# Changing an antibody Fv against the RRP5 S1 domain

The target is the S1 motif domain of the rRNA biogenesis protein RRP5 from Arabidopsis thaliana.

Target sequence: GMVTKAKVISVDTFGAIVQFSGGLKAMCPLRHMSEFEVTKPRKKFKVGAELVFRVLGCKSKRITVTYK

Starting Fv, with its heavy chain (HC) and light chain (LC) each numbered sequentially: VH: QVQLVQSGAEVKKPGASVKVSCKASGYTSTNYYIHWVRQAPGQGLEWVGWIYFKVDFEFYAQKFRGRVTMTRDTSISTAYMELSRLRSDDTAVYYCARSPPLYVSPKSAFDPWGRGTLVTVSS VL: QAVLTQPPSVSGAPGQRVTISCTGSSSNIGGGFAVHWYQQLPGTAPKLLIYEDNERASGVPDRFSGSKSGTSASLAITGLQAEDEADYYCQSFDYSLEEYVFGGGTQLTVL

The two are predicted to dock like this:
């Protein structure tokens, strides 16, 4: 899907929460943070960073993105 | 001393809904997750989902999607869990528990826990 | 059916050592995800005991220790005391489910 910039607002065991410029929020699951297995997500993404994501879909109003 | 104070016990009929509250006291930050965990009588712990209190973003265990809604009100430091279309096997003690975000603290386990709210669903 | 497997019960005499196992899979413990342990005394809420595999929570005596290897974790309690009689739960994250998961719990009896 769509490729767009988003700001990392939290990083945790499950992956990351990111926010688009319009205010909408999305989940970047752990498996979508890299082509390689990510065991230390806070070393991969820093809160406050603006990164480019691809939108995978929207299920039940939940937006999911990938950094792959 | 951070405490999580939960609402009182509820008795419900099948098909009804219940809304349990969890008030954080003794801590002014909003940068934490509230997890909901339930325990049926004589059974183990079952994770229901989390809400990120800072930005009102939530995630539910697959088993509960479509029936559970987690919300929060930052002005009174309170998180809520609402479970709809109750069944008798939803009878359980419902706990809230807090964790800091991993990027803030390596201690990302659940601490503290509320005392629990017994929800009884009987016909 | 709990995602993480614990023995339903263990027992020991005062002063002895017991261990409680927590067995997962490659999608959770084996994937490098942290294991946390909680103690639940009868009639009370769970309390954090061990976090990040082997770190004791504040106020937890050093006779409690945790370890992790492969797809399994272990809680060890030395110098067993009557007050240790409780249920113990391990907890981790499952990559495949994308959910936090608990063990089924272990009832510890002090004889």
């Amino acid at each position: 899907g769509m490729v767009t910039k988003a700001k990392v607002i939290s990083v945790d065991t499950f992956g990351a929460i990111v926010q688009f410029s319009g205010g909408l929020k999305a989940m970047c699951p752990l498996r979508h943070m890299s082509e390689f297995e990510v065991t230390k997500p806070r070393k991969k993404f820093k809160v406050g960073a603006e990164l480019v994501f691809r939108v995978l879909g929207c299920k039940s109003k939940r937006i999911t993105v990938t950094y792959k | 001393q951070v405490q999580l104070v939960q609402s009182g016990a509820e008795v419900k009929k099948p098909g009804a809904s219940v809304k349990v509250s969890c008030k954080a006291s003794g801590y002014t930050s909003t940068n934490y997750y509230i997890h909901w965990v339930r325990q049926a009588p004589g059974q183990g712990l079952e994770w229901v989902g989390w809400i990120y209190f800072k930005v009102d973003f939530e995630f539910y265990a697959q088993k509960f999607r479509g029936r559970v809604t987690m919300t929060r009100d930052t002005s009174i430091s309170t998180a809520y869990m609402e479970l709809s279309r109750l069944r008798s096997d939803d009878t359980a003690v419902y706990y809230c528990a807090r964790s800091p975000p991993l990027y803030v603290s390596p201690k990302s386990a659940f601490d503290p826990w509320g005392r629990g709210t017994l929800v009884t669903v009987s016909s | 059916q709990a995602v993480l497997t614990q023995p339903p019960s263990v027992s020991g005499a005062p002063g002895q050592r017991v261990t409680i196992s927590c067995t997962g899979s490659s999608s959770n413990i084996g994937g490098g995800f942290a294991v946390h342990w909680y103690q639940q005394l009868p009639g009370t809420a769970p309390k954090l005991l061990i976090y990040e595999d082997n770190e004791r929570a504040s106020g937890v005596p050093d006779r409690f220790s945790g370890s992790k290897s492969g797809t399994s974790a272990s809680l060890a309690i030395t110098g067993l005391q009557a007050e240790d009689e409780a249920d113990y739960y391990c907890q981790s994250f499952d990559y495949s489910l994308e959910e936090y998961v608990f063990g089924g719990g272990t009832q510890l009896t002090v004889l």

All structures here are computer models, and every effect on binding is predicted from them rather than measured.

## HC S108D

HC S108, in CDR-H3, only grazes target T13. What happens when it becomes aspartate?

The variant ranks higher and becomes the working design. HC D108 rests against T13 and hydrogen-bonds to it, which probably outweighs sitting near the like charge of target D12. Nearby contacts shift too: HC Y33 moves its hydrogen bond from target S10 to D12, HC L102 and Y103 settle against target R42, and HC Y52 loosens from target S10 and I17.

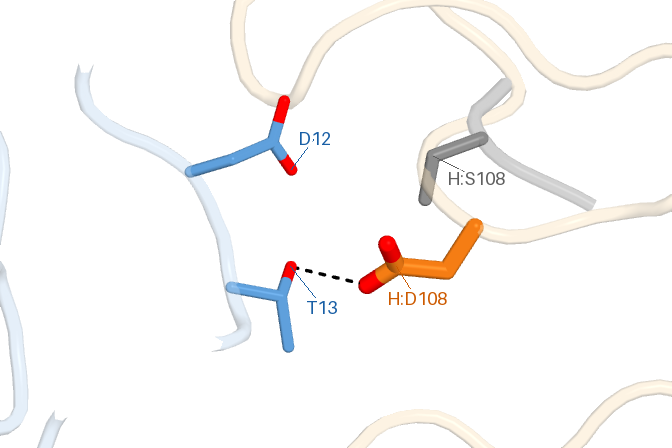
HC S108D beside target D12 and T13, with the old binder laid onto the new pose (old side chain gray, new one orange, target residues blue). The close-ups each come from a single predicted structure, whose polar contacts are dashed; some don't hold up in repeat predictions, and the text doesn't count them.

## HC Y52S

In CDR-H2, HC Y52 now just brushes target S10 and I17. How does a small serine fare in its place?

This change is computed to be favorable and is carried forward. HC S52 has no lasting contact with the target, so the contacts do not explain the gain.

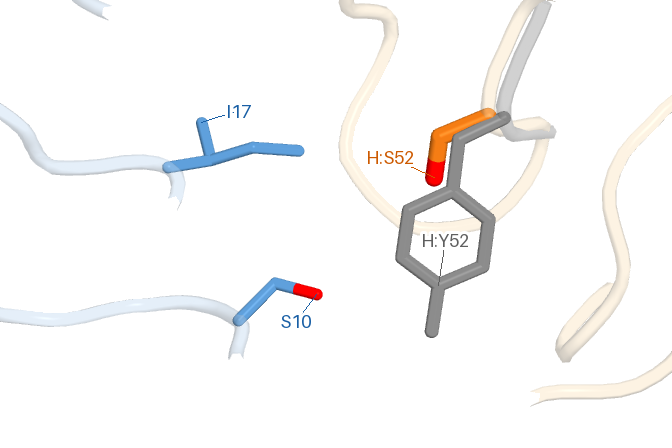
HC Y52S with target S10 and I17.

## HC F59T

The ring of HC F59, in CDR-H2, lies against target M27. What does a switch to threonine do?

It ranks lower, so F59 stays. Threonine only skims target M27 and R62, and is probably too short to cover the nonpolar methionine side chain as the ring does.

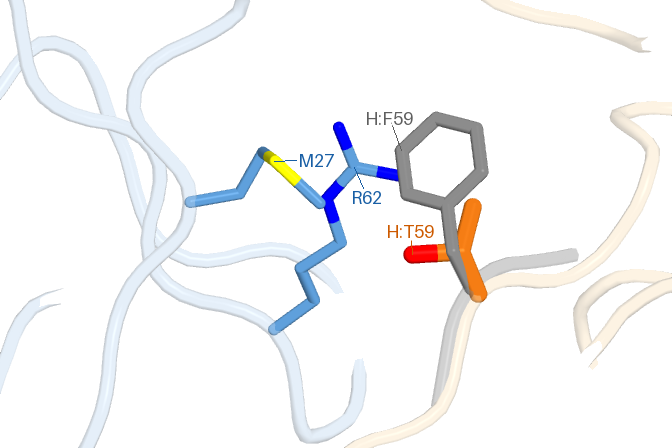
HC F59T with target M27 and R62.

## HC F57V

HC F57, also in CDR-H2, spreads across target I17, K25, A26 and M27. How does valine, hydrophobic but smaller, compare?

Valine is computed to be strongly unfavorable and is dropped. It still meets I17 and K25 but no longer reaches A26 or M27. This patch of target strands appears to need breadth as well as hydrophobicity.

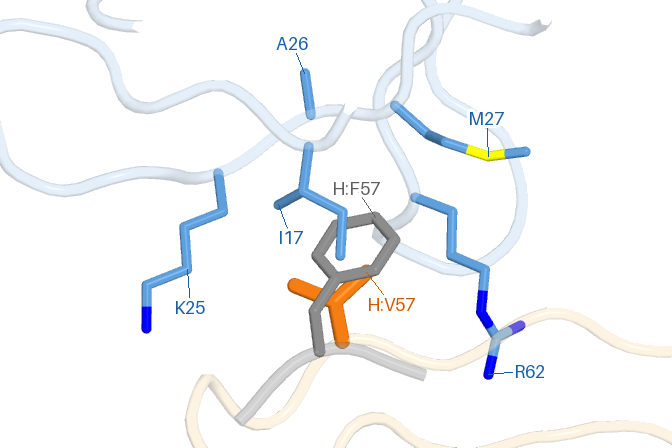
HC F57V with target I17, K25, A26, M27 and R62.

## HC T30N and HC Y103D

HC T30, in CDR-H1, has no regular target contact, while HC Y103, in CDR-H3, leans on target R42. What comes of asparagine at the first and aspartate at the second?

The pair ranks about level with the working design, and neither change is kept. HC N30 remains out of contact, while HC D103 stays against R42 and adds a salt bridge. The charge pairing may merely make up for the lost ring, though this variant cannot separate the two changes.

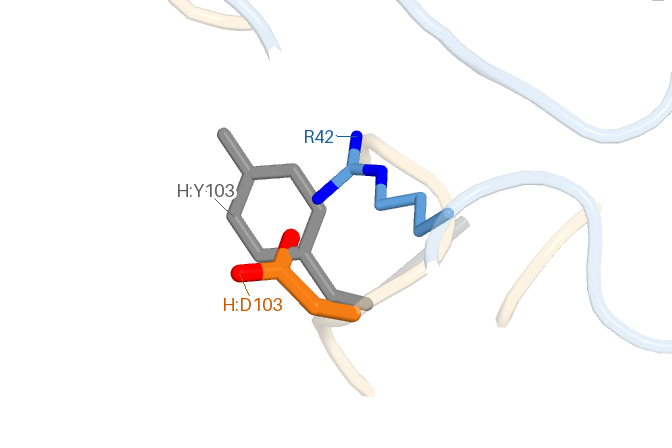
HC Y103D with target R42.

## LC S96T

LC S96, in CDR-L3, lightly touches target R31. What is the effect of threonine's extra methyl group?

The ranking hardly moves, and serine remains. Threonine's contact with R31 is just as faint, so the methyl seems to find nothing useful to do.

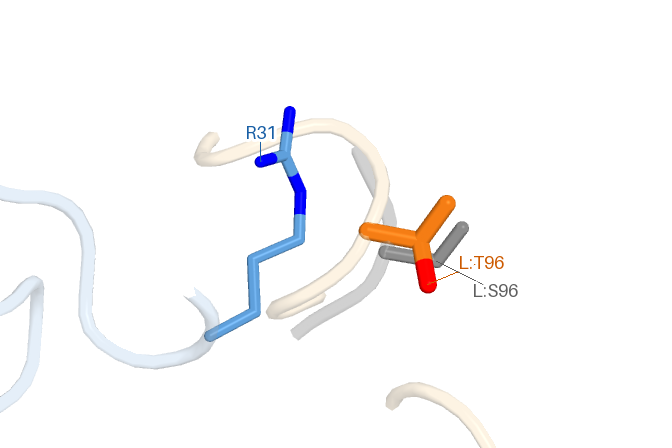
LC S96T with target R31.

## HC V55H and HC D108L

HC V55, in CDR-H2, nestles against target I9 and I17 and has a backbone hydrogen bond to K25. HC D108 hydrogen-bonds to target T13. How do histidine and leucine, respectively, perform?

Together they rank far lower and are discarded. HC H55 keeps I9 and the backbone bond but loses I17. HC L108 cannot hydrogen-bond through its side chain and scarcely reaches T13, and HC L102 loses a contact with target P41. The missing T13 bond is a plausible cost, but either change could be responsible.

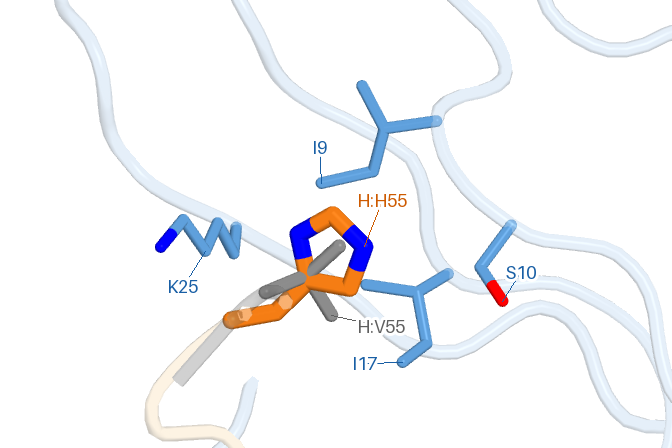
HC V55H with target I9, S10, I17 and K25.

## HC D56W

HC D56, in CDR-H2, meets target K25 through a backbone hydrogen bond. What follows from putting tryptophan here?

The change is computed to be unfavorable, and the working design keeps D56. Tryptophan preserves the backbone bond but adds no packing of its own. HC F57 gains target R62 while HC V55 loses target I17, suggesting that the bulk disturbs the loop for little return.

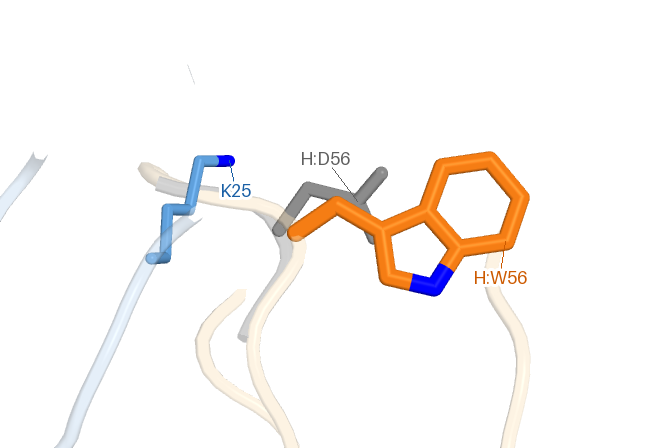
HC D56W with target K25.

## LC E98K

In CDR-L3, LC E98 rests on target P29 and forms a salt bridge with R31. What does reversing its charge do?

The variant ranks far lower and is set aside. Lysine still touches P29 but places a positive charge beside R31, and trading attraction for repulsion is the likely cause. Elsewhere, HC F57 gains target R62 and HC L102 loses target P41.

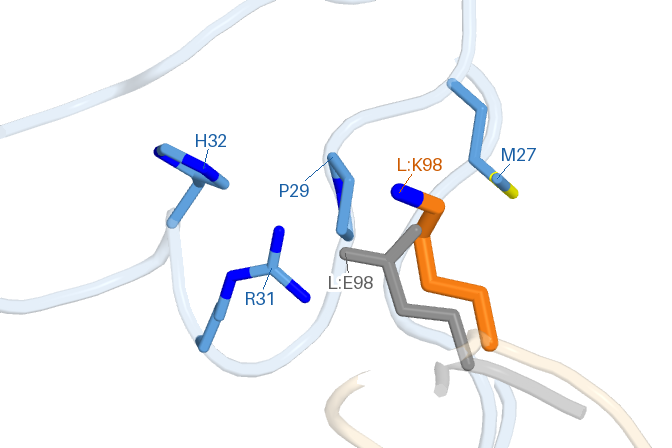
LC E98K with target M27, P29, R31 and H32.

## HC Y103D and LC E98T

HC Y103 lies against target R42, and LC E98 touches target P29 and pairs with R31. What if they become aspartate and threonine, respectively?

This combination ranks higher, and both changes enter the working design. HC D103 forms a salt bridge with R42, while LC T98 holds R31 by a hydrogen bond. Further away, HC D56 gains a backbone hydrogen bond to target R62, HC F57 packs against that same arginine, and framework HC Y60 meets target S60.

Neither change is tested alone. Since HC Y103D gives no gain alongside HC T30N, the benefit may depend on the threonine or on the pairing.

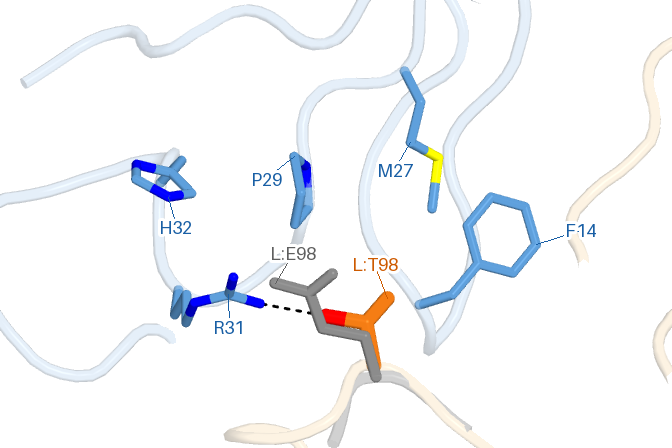
LC E98T with target F14, M27, P29, R31 and H32.

## LC A34P

LC A34, in CDR-L1, makes no sustained contact with the target. How does the more rigid proline fare?

The change is computed to be roughly neutral and is not adopted. Proline is also out of contact, which probably explains why it matters so little.

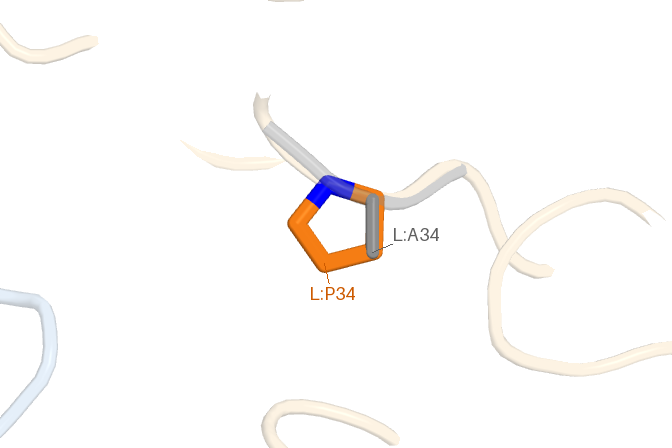
LC A34P, with no target residue near enough to be drawn.

## HC Y33T and HC F57I

HC Y33, in CDR-H1, hydrogen-bonds to target D12 and lies against D12 and F14. HC F57 now covers target I17, K25, A26, M27 and R62. What results from threonine at the first and isoleucine at the second?

The variant is computed to be strongly unfavorable, so both rings stay. HC T33 only grazes D12, and HC I57 retains just I17 and K25. Backbone hydrogen bonds from HC D56 to target R62 and from HC L102 to target D12 also disappear. Isoleucine's footprint matches that of HC F57V, so it probably contributes, but each change's share is unknown.

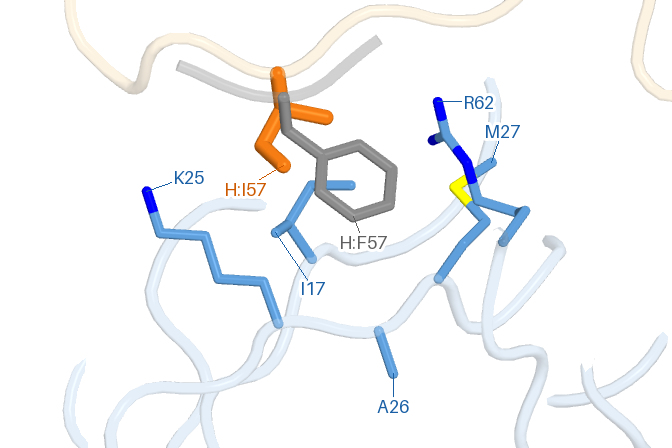
HC F57I with target I17, K25, A26, M27 and R62.

## HC V55S

HC V55 touches target I9 and I17 and has its backbone bond to K25. Where does a polar serine leave the design?

It ranks about the same, and valine is retained. Serine gives up both isoleucine contacts but keeps the backbone bond, suggesting that this packing is dispensable. The lost I17 contact alone is therefore unlikely to explain the earlier result for HC V55H with D108L.

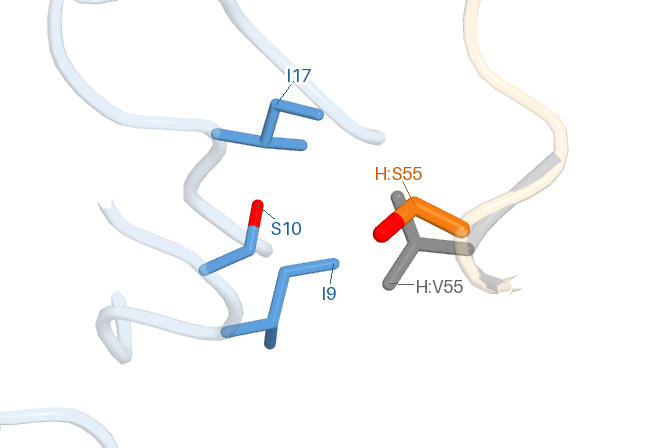
HC V55S with target I9, S10 and I17.

## HC Y33N and LC S96D

HC Y33 engages target D12 and F14, and LC S96 now has a backbone hydrogen bond to target R31. How do asparagine and aspartate, respectively, compare?

The pair ranks far below the working design and is rejected. HC N33 hardly reaches D12, and LC D96 loses the bond to R31. Contacts of HC D56, Y60 and D103 with target R62, S60 and R42 also diminish, although HC V55 gains target S10. Both variants lacking HC Y33 fare badly, which hints that it matters, but each includes another change.

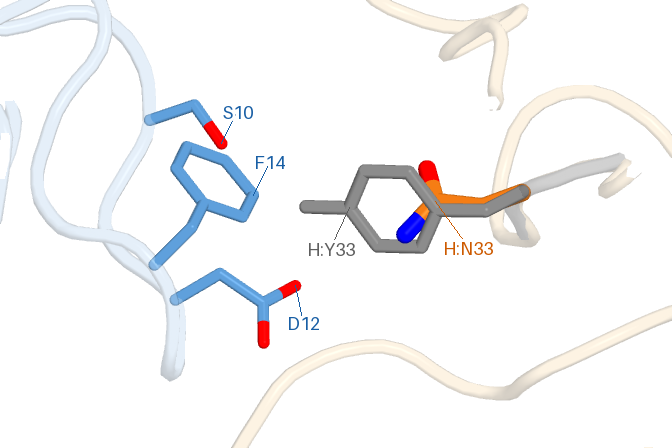
HC Y33N with target S10, D12 and F14.

## HC V55W and HC F57D

HC V55 sits by target I9, I17 and K25, and HC F57 spans target I17, K25, A26, M27 and R62. What happens with tryptophan at 55 and aspartate at 57?

These changes are computed to be strongly unfavorable and are not kept. The model finds no reliable placement for the variant, so its contacts cannot be read. A charge replacing the ring on a largely nonpolar patch is a plausible cause, as is crowding by tryptophan.

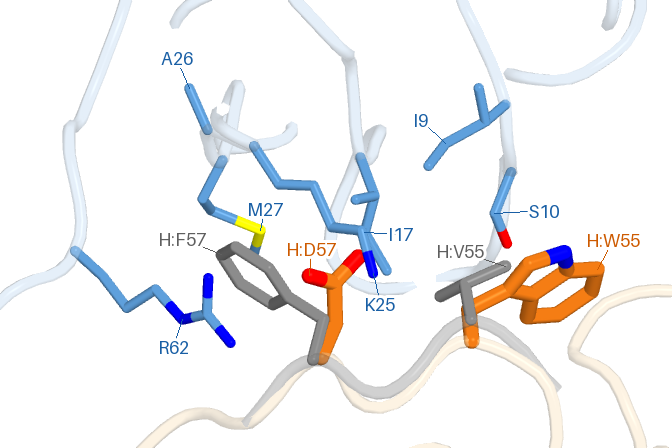
HC V55W and F57D laid onto the earlier design's pose, with target I9, S10, I17, K25, A26, M27 and R62.

## The resulting design

The best design overall carries HC Y52S, HC Y103D, HC S108D and LC E98T. It ranks far higher than the start, and its interface is predicted with confidence.

Final sequence: VH: QVQLVQSGAEVKKPGASVKVSCKASGYTSTNYYIHWVRQAPGQGLEWVGWISFKVDFEFYAQKFRGRVTMTRDTSISTAYMELSRLRSDDTAVYYCARSPPLDVSPKDAFDPWGRGTLVTVSS VL: QAVLTQPPSVSGAPGQRVTISCTGSSSNIGGGFAVHWYQQLPGTAPKLLIYEDNERASGVPDRFSGSKSGTSASLAITGLQAEDEADYYCQSFDYSLTEYVFGGGTQLTVL

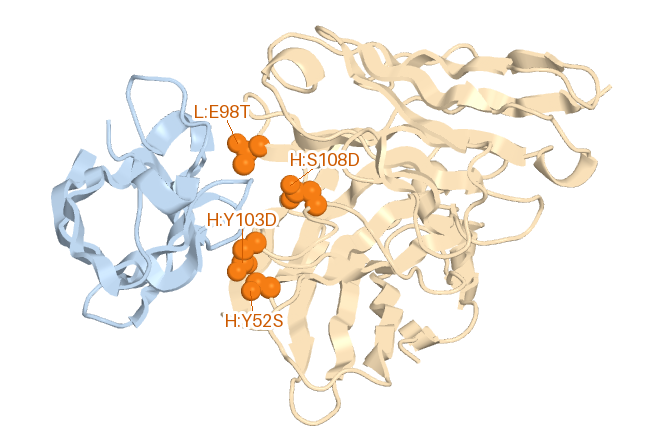
The final complex, with the target pale blue, the binder pale orange and side chains that differ from the start as orange spheres.

## What this target wants from a binder

The predictions favor broad aromatic side chains over the target's strands, above all HC F57 across I17 and K25 to M27, with HC F59 on M27. Tyrosine at HC 33, against target D12 and F14, also appears important. HC W50 and L102 and LC F33, F93 and Y95 line the modelled interface but are untested.

Along the target's loops and helices, the predictions favor polar partners: aspartate at HC 108 for T13 and, in combination, aspartate at HC 103 for R42 and threonine at LC 98 for R31. A small serine is preferred to tyrosine at HC 52 and tolerated at HC 55.

They argue against shrinking the rings at HC 57, HC 59 and probably HC 33, placing tryptophan at HC 56, or putting a positive charge at LC 98 beside target R31.